# Single-residue replacements in a nanobody against ferric uptake regulation protein

The starting design is a 115-residue nanobody modelled against the ferric uptake regulation protein of Pseudomonadota, which it meets with all three CDRs and part of its framework. All structures and binding effects described here come from computation rather than measurement.

Target: MYDGDYALRQEDLVRLLESRGVTPTEQRLEVGKVVLRQPQHLSADEILAEVNREQARVSKATVYNTLKLFVERGLVREINVDPTRMIYDSTTRPHHHFYNSDSGRLYDIEPGAVEISAMPRLPDGTVEDGVEVIIRIRNRP

Starting design: QLQLVESGGGLVQAGGSMRLSCAASRNVSDYFMGWHRQAPGKQRELVAKILDKGTDYADSVKGRFTISRDNTKNTVYLQMNSLKVEDTAVYYCAAYDYSIRELYWGQGTQVTVSS

Folding the sequences together gives this model.
Amino acid sequence: MYDGDYALRQEDLVRLLESRGVTPTEQRLEVGKVVLRQPQHLSADEILAEVNREQARVSKATVYNTLKLFVERGLVREINVDPTRMIYDSTTRPHHHFYNSDSGRLYDIEPGAVEISAMPRLPDGTVEDGVEVIIRIRNRP
Amino acid sequence: QLQLVESGGGLVQAGGSMRLSCAASRNVSDYFMGWHRQAPGKQRELVAKILDKGTDYADSVKGRFTISRDNTKNTVYLQMNSLKVEDTAVYYCAAYDYSIRELYWGQGTQVTVSS
Repeated sequence: MYDGDYALRQEDLVRLLESRGVTPTEQRLEVGKVVLRQPQHLSADEILAEVNREQARVSKATVYNTLKLFVERGLVREINVDPTRMIYDSTTRPHHHFYNSDSGRLYDIEPGAVEISAMPRLPDGTVEDGVEVIIRIRNRP
Repeated sequence: QLQLVESGGGLVQAGGSMRLSCAASRNVSDYFMGWHRQAPGKQRELVAKILDKGTDYADSVKGRFTISRDNTKNTVYLQMNSLKVEDTAVYYCAAYDYSIRELYWGQGTQVTVSS
């Protein structure tokens, strides 16, 4: 509903990166345009492919280093559903996901759709730092 | 949870000036901040937005309205000059956290411009 009013133009992306302590180099802006464009879940390889769709603009190493920096500065989250394929979530608030192992795609679960009826006792001297639920799904045969 | 409280609205004669304020309950320096308005029988529309020092305005208010912010007070302002009757609306403060994709609204303040 309000995504159009607050859509990131290039100058807004520059300001967003600067506000998070990220120097907005041209290559970082190209990565940011892809991953931060909309709420989405992308692997590093999907980001690399999209950034370089029309021409080779950004190296694989630069994409990985930029995504690492974006994680460190709170612009994206890493979602650890597959040890061989890291997925980056452009929405950083804590939330739960479906993961479809046939498609390799991650989907947001609506807030409140998961109810945890019982939690185990925490180890002594600790506090809860969040709960992440991954519901693994596959297509019907 | 972010709360936004608008103030400064009221009745003003056409050609006059008015300054709206929006106080945030916590630091919003990293947020897109904006002002929207809704006239009777019309859809709510963006009037002005600000991210850091960058601003954008609806065409209908360019040159007359100025959005600004004071991060030390967690406050966003809308300076409205050369007011017209068509500026009459409820004005809403908005904050958009791009990282978590959440939009927060104030309760609104009425601005009435009399001829």

Numbering is sequential along each chain and follows no antibody scheme. Binder residues F32, H36, K49, Y96 and L103 surround target Y6. Binder L51 rests on a target helix at D12, R15 and L16, while binder D30 and D56 form salt bridges with target R20 and R9, respectively. CDR3 also reaches target L36, P39 and the loop from S90 to R93.

## 1. D to N at position 97

Binder D97, in CDR3, only grazes target R20. The replacement is predicted to improve on the starting design, and this variant becomes the incumbent. N97 hydrogen-bonds to R20, binder D30 packs against the same arginine, and binder S99 gains contacts with target T92 and the G74 backbone. A small neutral amide may help the loop settle here.

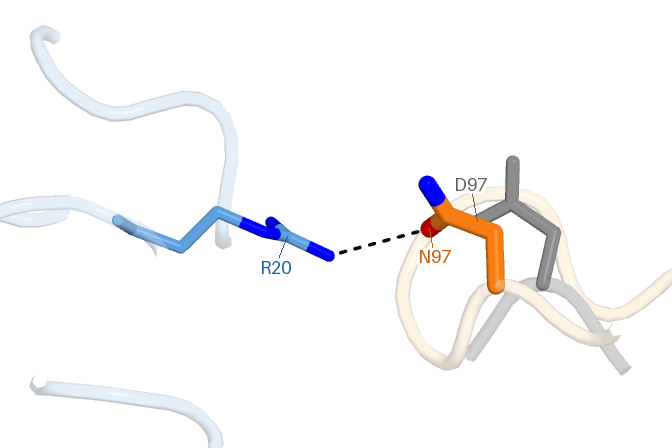
D (gray) to N (orange) at binder position 97, with target R20 (blue). Only one of the repeated predictions is pictured each time, with dashes for its possible hydrogen bonds; only those that persist from model to model count as bonds in the text.

## 2. G to D at position 54

Binder G54, in CDR2, makes marginal contact with target R15. With aspartate, the predicted hold on the target loosens sharply. No reliable pose emerges, so contacts cannot explain the loss; the loop may need glycine's backbone freedom.

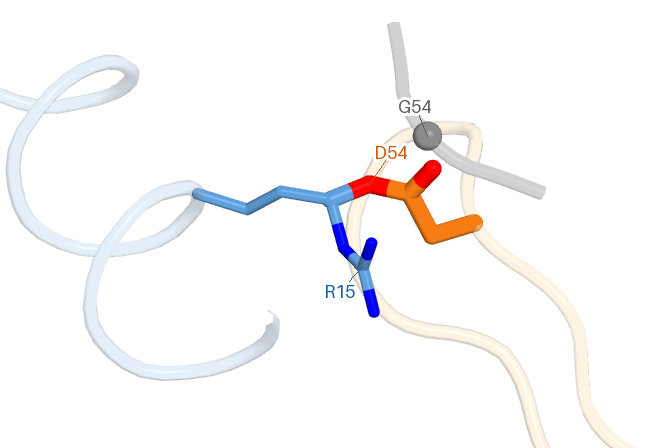
G to D at binder position 54, with target R15.

## 3. Y to W at position 96

Binder Y96, in CDR3, lies against target Y6. In predicted binding, the incumbent has the advantage over this design. W96 keeps the Y6 contact and adds target D3, but the larger ring may fit the space less comfortably.

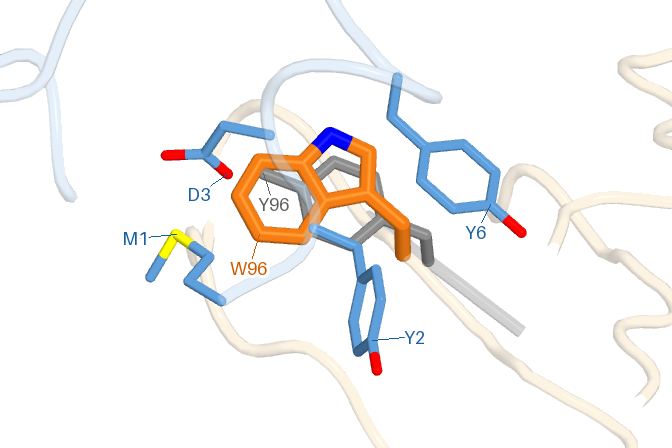
Y to W at binder position 96, with target M1, Y2, D3 and Y6.

## 4. F to R at position 32

Binder F32, in CDR1, sits against target Y6 and D12. Arginine is expected to render the binder far less potent at binding than the incumbent. The variant cannot be placed with confidence. A flexible, charged side chain is probably a poor substitute for the ring beside Y6.

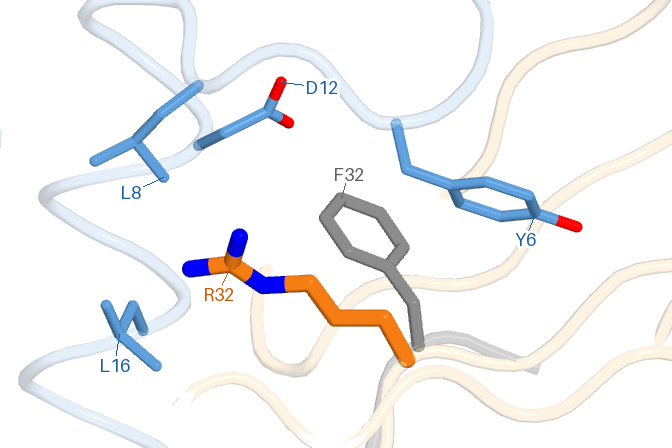
F to R at binder position 32, laid onto the incumbent's pose, with target Y6, L8, D12 and L16.

## 5. Y to F at position 98

Binder Y98, in CDR3, rests on target L8 and L16. The replacement likely makes a looser binder than the incumbent, according to the prediction. F98 retains both leucines and adds target L36; elsewhere, binder R101 gains contacts and binder D30 loses its packing with target R20. The missing hydroxyl may matter, since Y98 hydrogen-bonds to the L36 backbone in the starting design, though not in the incumbent's model.

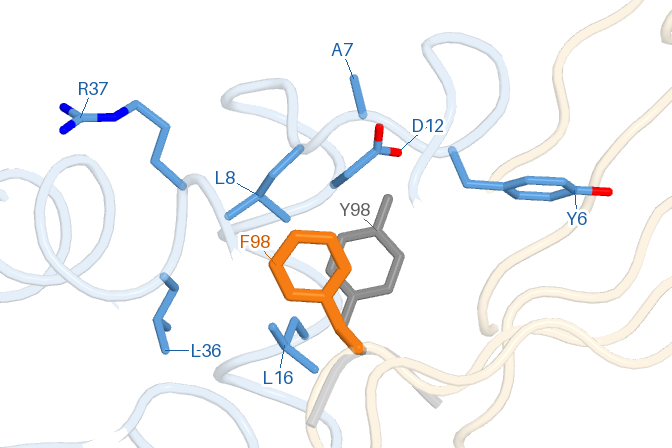
Y to F at binder position 98, with target residues including L8, L16 and L36.

## 6. D to R at position 56

Binder D56, in CDR2, forms salt bridges with target R9 and R15 while lying near the like-charged D12. The computed result is a regression from the incumbent. R56 pairs with target E11 but presses against R9, and binder D30 loses its packing with target R20. Trading attraction to the arginines for repulsion probably outweighs the new salt bridge.

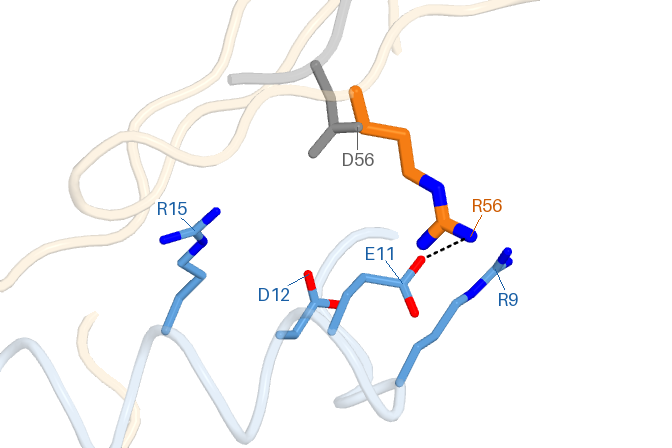
D to R at binder position 56, with target R9, E11, D12 and R15.

## 7. I to R at position 100

Binder I100, in CDR3, lies against target R93 and hydrogen-bonds to it through its own backbone. With arginine, the modelled hold tightens greatly, and this design, which retains N97, becomes the incumbent. R100 keeps both interactions and adds a backbone hydrogen bond to target T92. A long polar side chain may seat the loop better, although the contacts alone do not explain so large a gain.

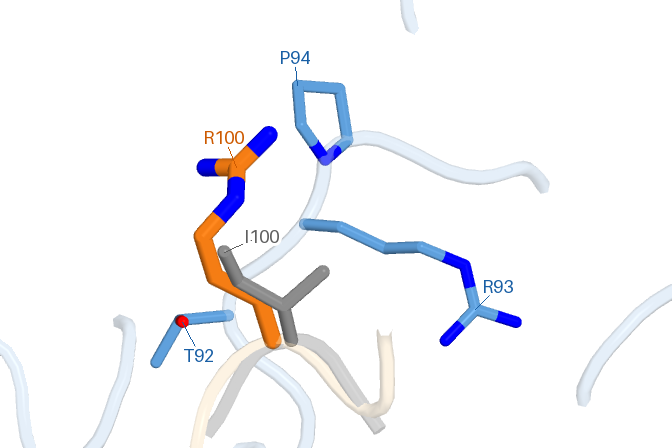
I to R at binder position 100, with target T92, R93 and P94.

## 8. R to V at position 101

Binder R101, in CDR3, leans on target P39 and T91. Between valine and the incumbent, the predicted advantage lies heavily with the incumbent. V101 keeps those contacts and adds target M1, and binder Y98 gains contacts. However, binder D30, L51 and D52 lose packing with target S19, L16 and R15, respectively, suggesting that the short, branched residue shifts the binder on that helix.

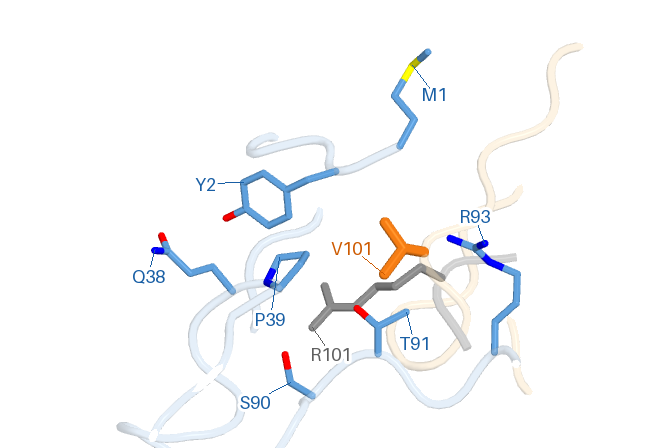
R to V at binder position 101, with target residues including M1, P39 and T91.

## 9. N to R at position 97

In the incumbent, binder N97 only brushes target R20. Arginine is predicted to leave the binder much less potent at binding. R97 puts a positive charge beside R20, binder S99 loses its hydrogen bond to that residue, and packing with target R15 and S19 diminishes. Repulsion and added bulk are plausible causes.

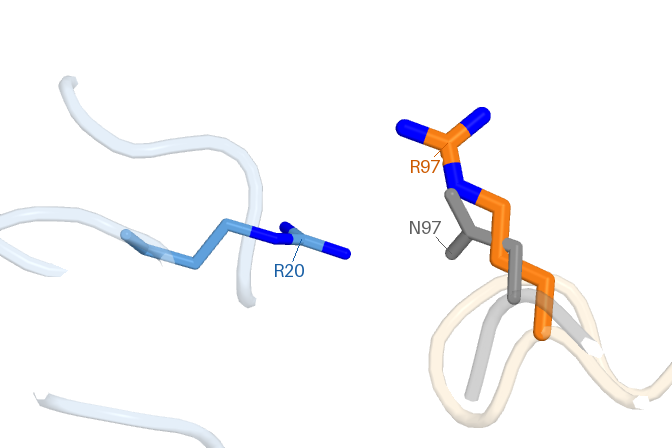
N to R at binder position 97, with target R20.

## 10. Y to F at position 96

Binder Y96 now contacts both Y2 and Y6 of the target. Phenylalanine is expected to make the binder neither appreciably tighter nor looser, and the incumbent stays. F96 keeps Y6 but loses Y2. Taken with the tryptophan result, this suggests that ring size matters more here than the hydroxyl.

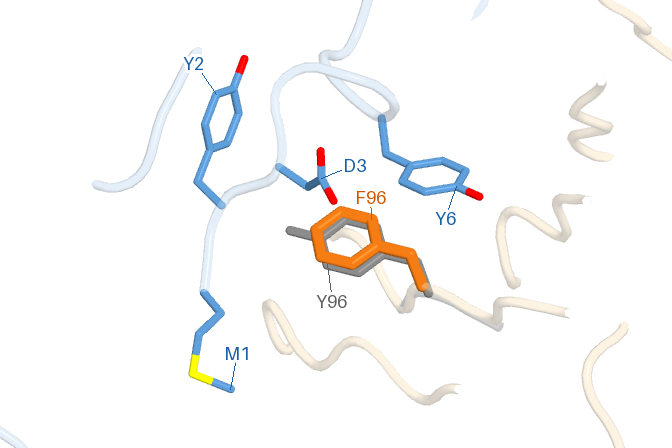
Y to F at binder position 96, with target M1, Y2, D3 and Y6.

## 11. Y to M at position 98

Binder Y98 covers target L8 and L16 and, in this incumbent, hydrogen-bonds to the backbone of target L36 and R37. Predicted binding shows a large regression. No dependable pose is available to explain it, but methionine has neither the ring nor the hydroxyl that these contacts appear to need.

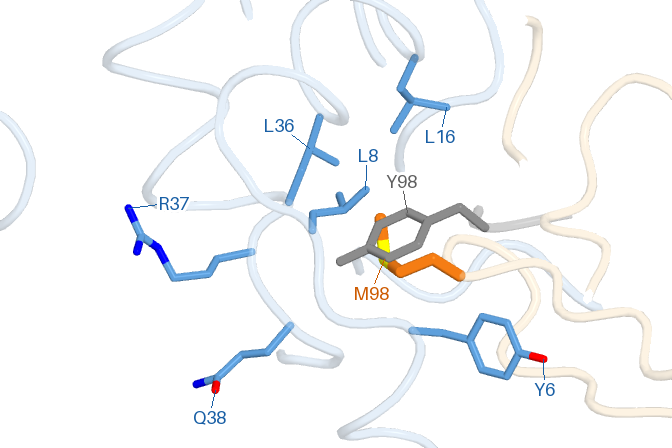
Y to M at binder position 98, with target residues including L8, L16, L36 and R37.

## 12. D to H at position 52

Binder D52, in CDR2, touches target R15 and lies near the like-charged E18. With histidine, the computed hold is essentially unchanged, so D52 is kept. H52 lies against target R15, E18 and S19, and binder R101 gains a salt bridge with target D3. Relief from E18 may be offset by losing a negative charge near R15.

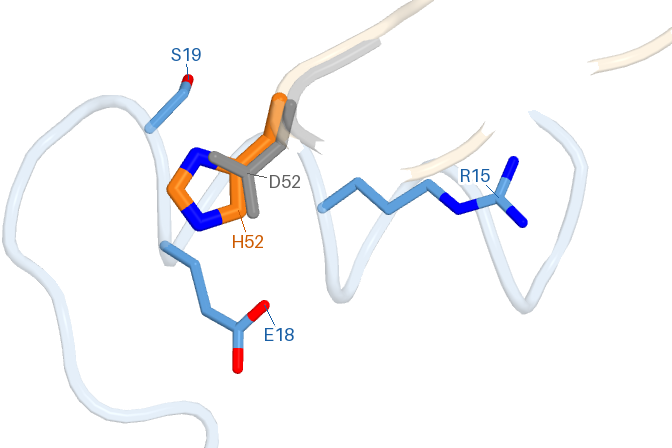
D to H at binder position 52, with target R15, E18 and S19.

## 13. Y to I at position 98

Binder Y98 spans from target L8 and L16 to the backbone of L36 and R37. Against isoleucine, the incumbent has a wide advantage in predicted binding. I98 still meets L8 and L16 but makes neither hydrogen bond, and binder D30 loses contact with target S19. Hydrophobic contact alone appears insufficient, as the phenylalanine and methionine designs also suggest.

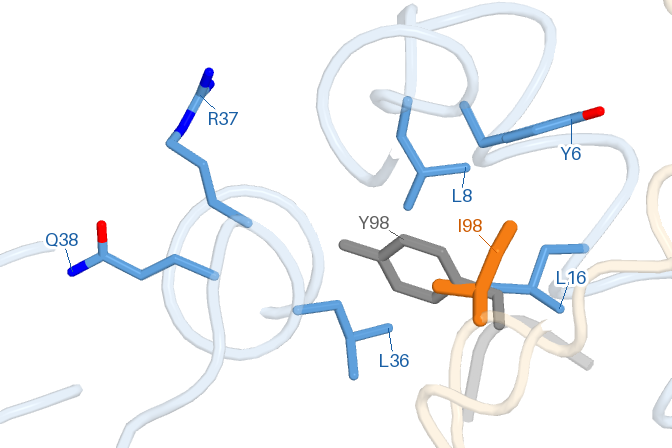
Y to I at binder position 98, with target residues including L8, L16, L36 and R37.

## 14. G to Y at position 34

Binder G34, in CDR1, lies just within reach of target Y6. Tyrosine is modelled to render binding far weaker than the incumbent's. Y34 merely skims target M1, and binder F32 loses its packing with target Y6 and L8, although binder K49 gains a salt bridge with target D12. The added bulk probably disrupts the cluster around Y6.

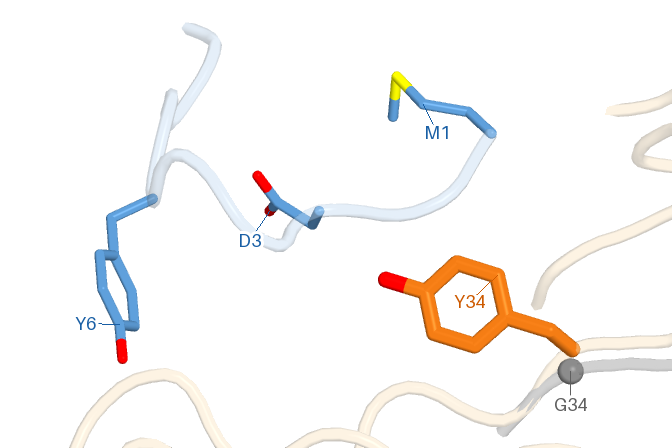
G to Y at binder position 34, with target M1, D3 and Y6.

## 15. D to W at position 30

Binder D30, in CDR1, sits against target S19 and R20 and forms a salt bridge with the latter. The replacement is predicted to make a much looser binder. W30 retains only S19, while binder D56 loses its salt bridge with target R15 and binder S99 its packing with target T92. The charge pair with R20 may therefore steady the wider interface.

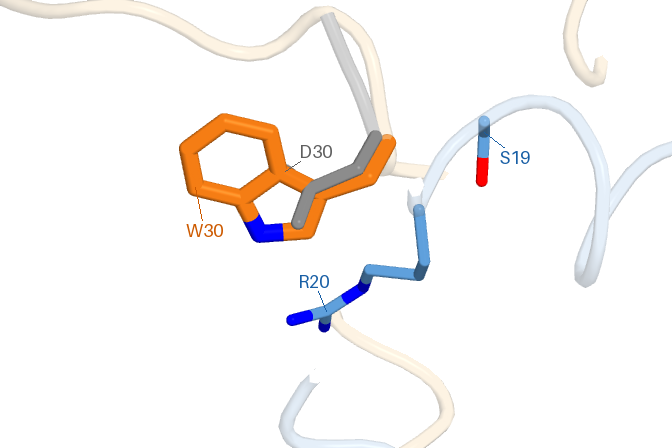
D to W at binder position 30, with target S19 and R20.

## 16. R to Y at position 101

Binder R101 rests against target P39 and T91. With tyrosine, computed binding regresses steeply from the incumbent. Y101 contacts target Q38, P39 and S90 and hydrogen-bonds to the L36 and Q38 backbone, and binder E102 gains a salt bridge with target R93. Yet binder D30 loses packing with target S19 and R20, as does binder L51 with target R15. As with valine, local gains seem to come at the expense of the helix contacts.

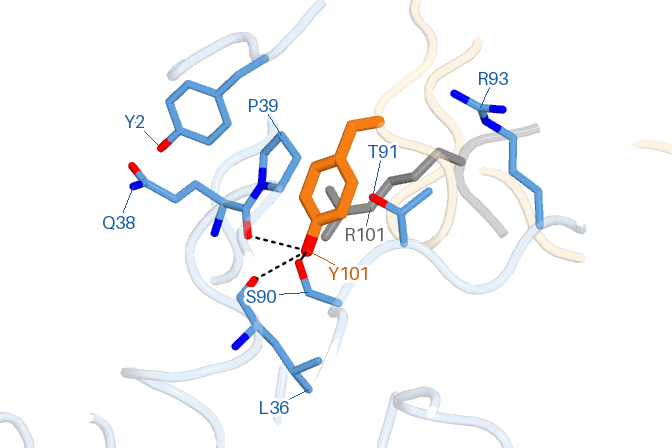
R to Y at binder position 101, with target residues including L36, Q38, P39 and S90.

## Final design and target preferences

The best design is design 7, which carries D to N at position 97 and I to R at position 100. It is predicted to bind far better than the starting design, with a confidently modelled interface.

Final design: QLQLVESGGGLVQAGGSMRLSCAASRNVSDYFMGWHRQAPGKQRELVAKILDKGTDYADSVKGRFTISRDNTKNTVYLQMNSLKVEDTAVYYCAAYNYSRRELYWGQGTQVTVSS

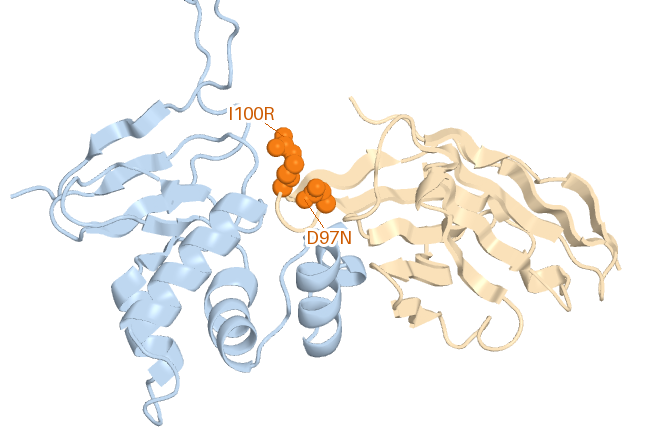
The final complex, with the target in pale blue, the binder in pale orange, and binder side chains N97 and R100 as orange spheres.

The predictions favor a binder that encloses target Y6 without crowding it, using F32, a small G34, and tyrosine or phenylalanine at position 96. Binder H36, K49 and L103 complete this cluster but are untested. At position 98 they favor tyrosine, which can both cover the target's leucines and hydrogen-bond to its backbone. Acidic side chains suit binder positions 30 and 56, facing target R20, R9 and R15, whereas position 52 accepts aspartate or histidine. In CDR3, the preferred residues are a neutral asparagine at 97 and arginines at 100 and 101.

The predictions disfavor arginine at binder positions 32, 56 and 97, tryptophan at 30 and 96, tyrosine at 34, and aspartate at 54. They also weigh against replacements that add local contacts while weakening those along the target helix from R15 to R20.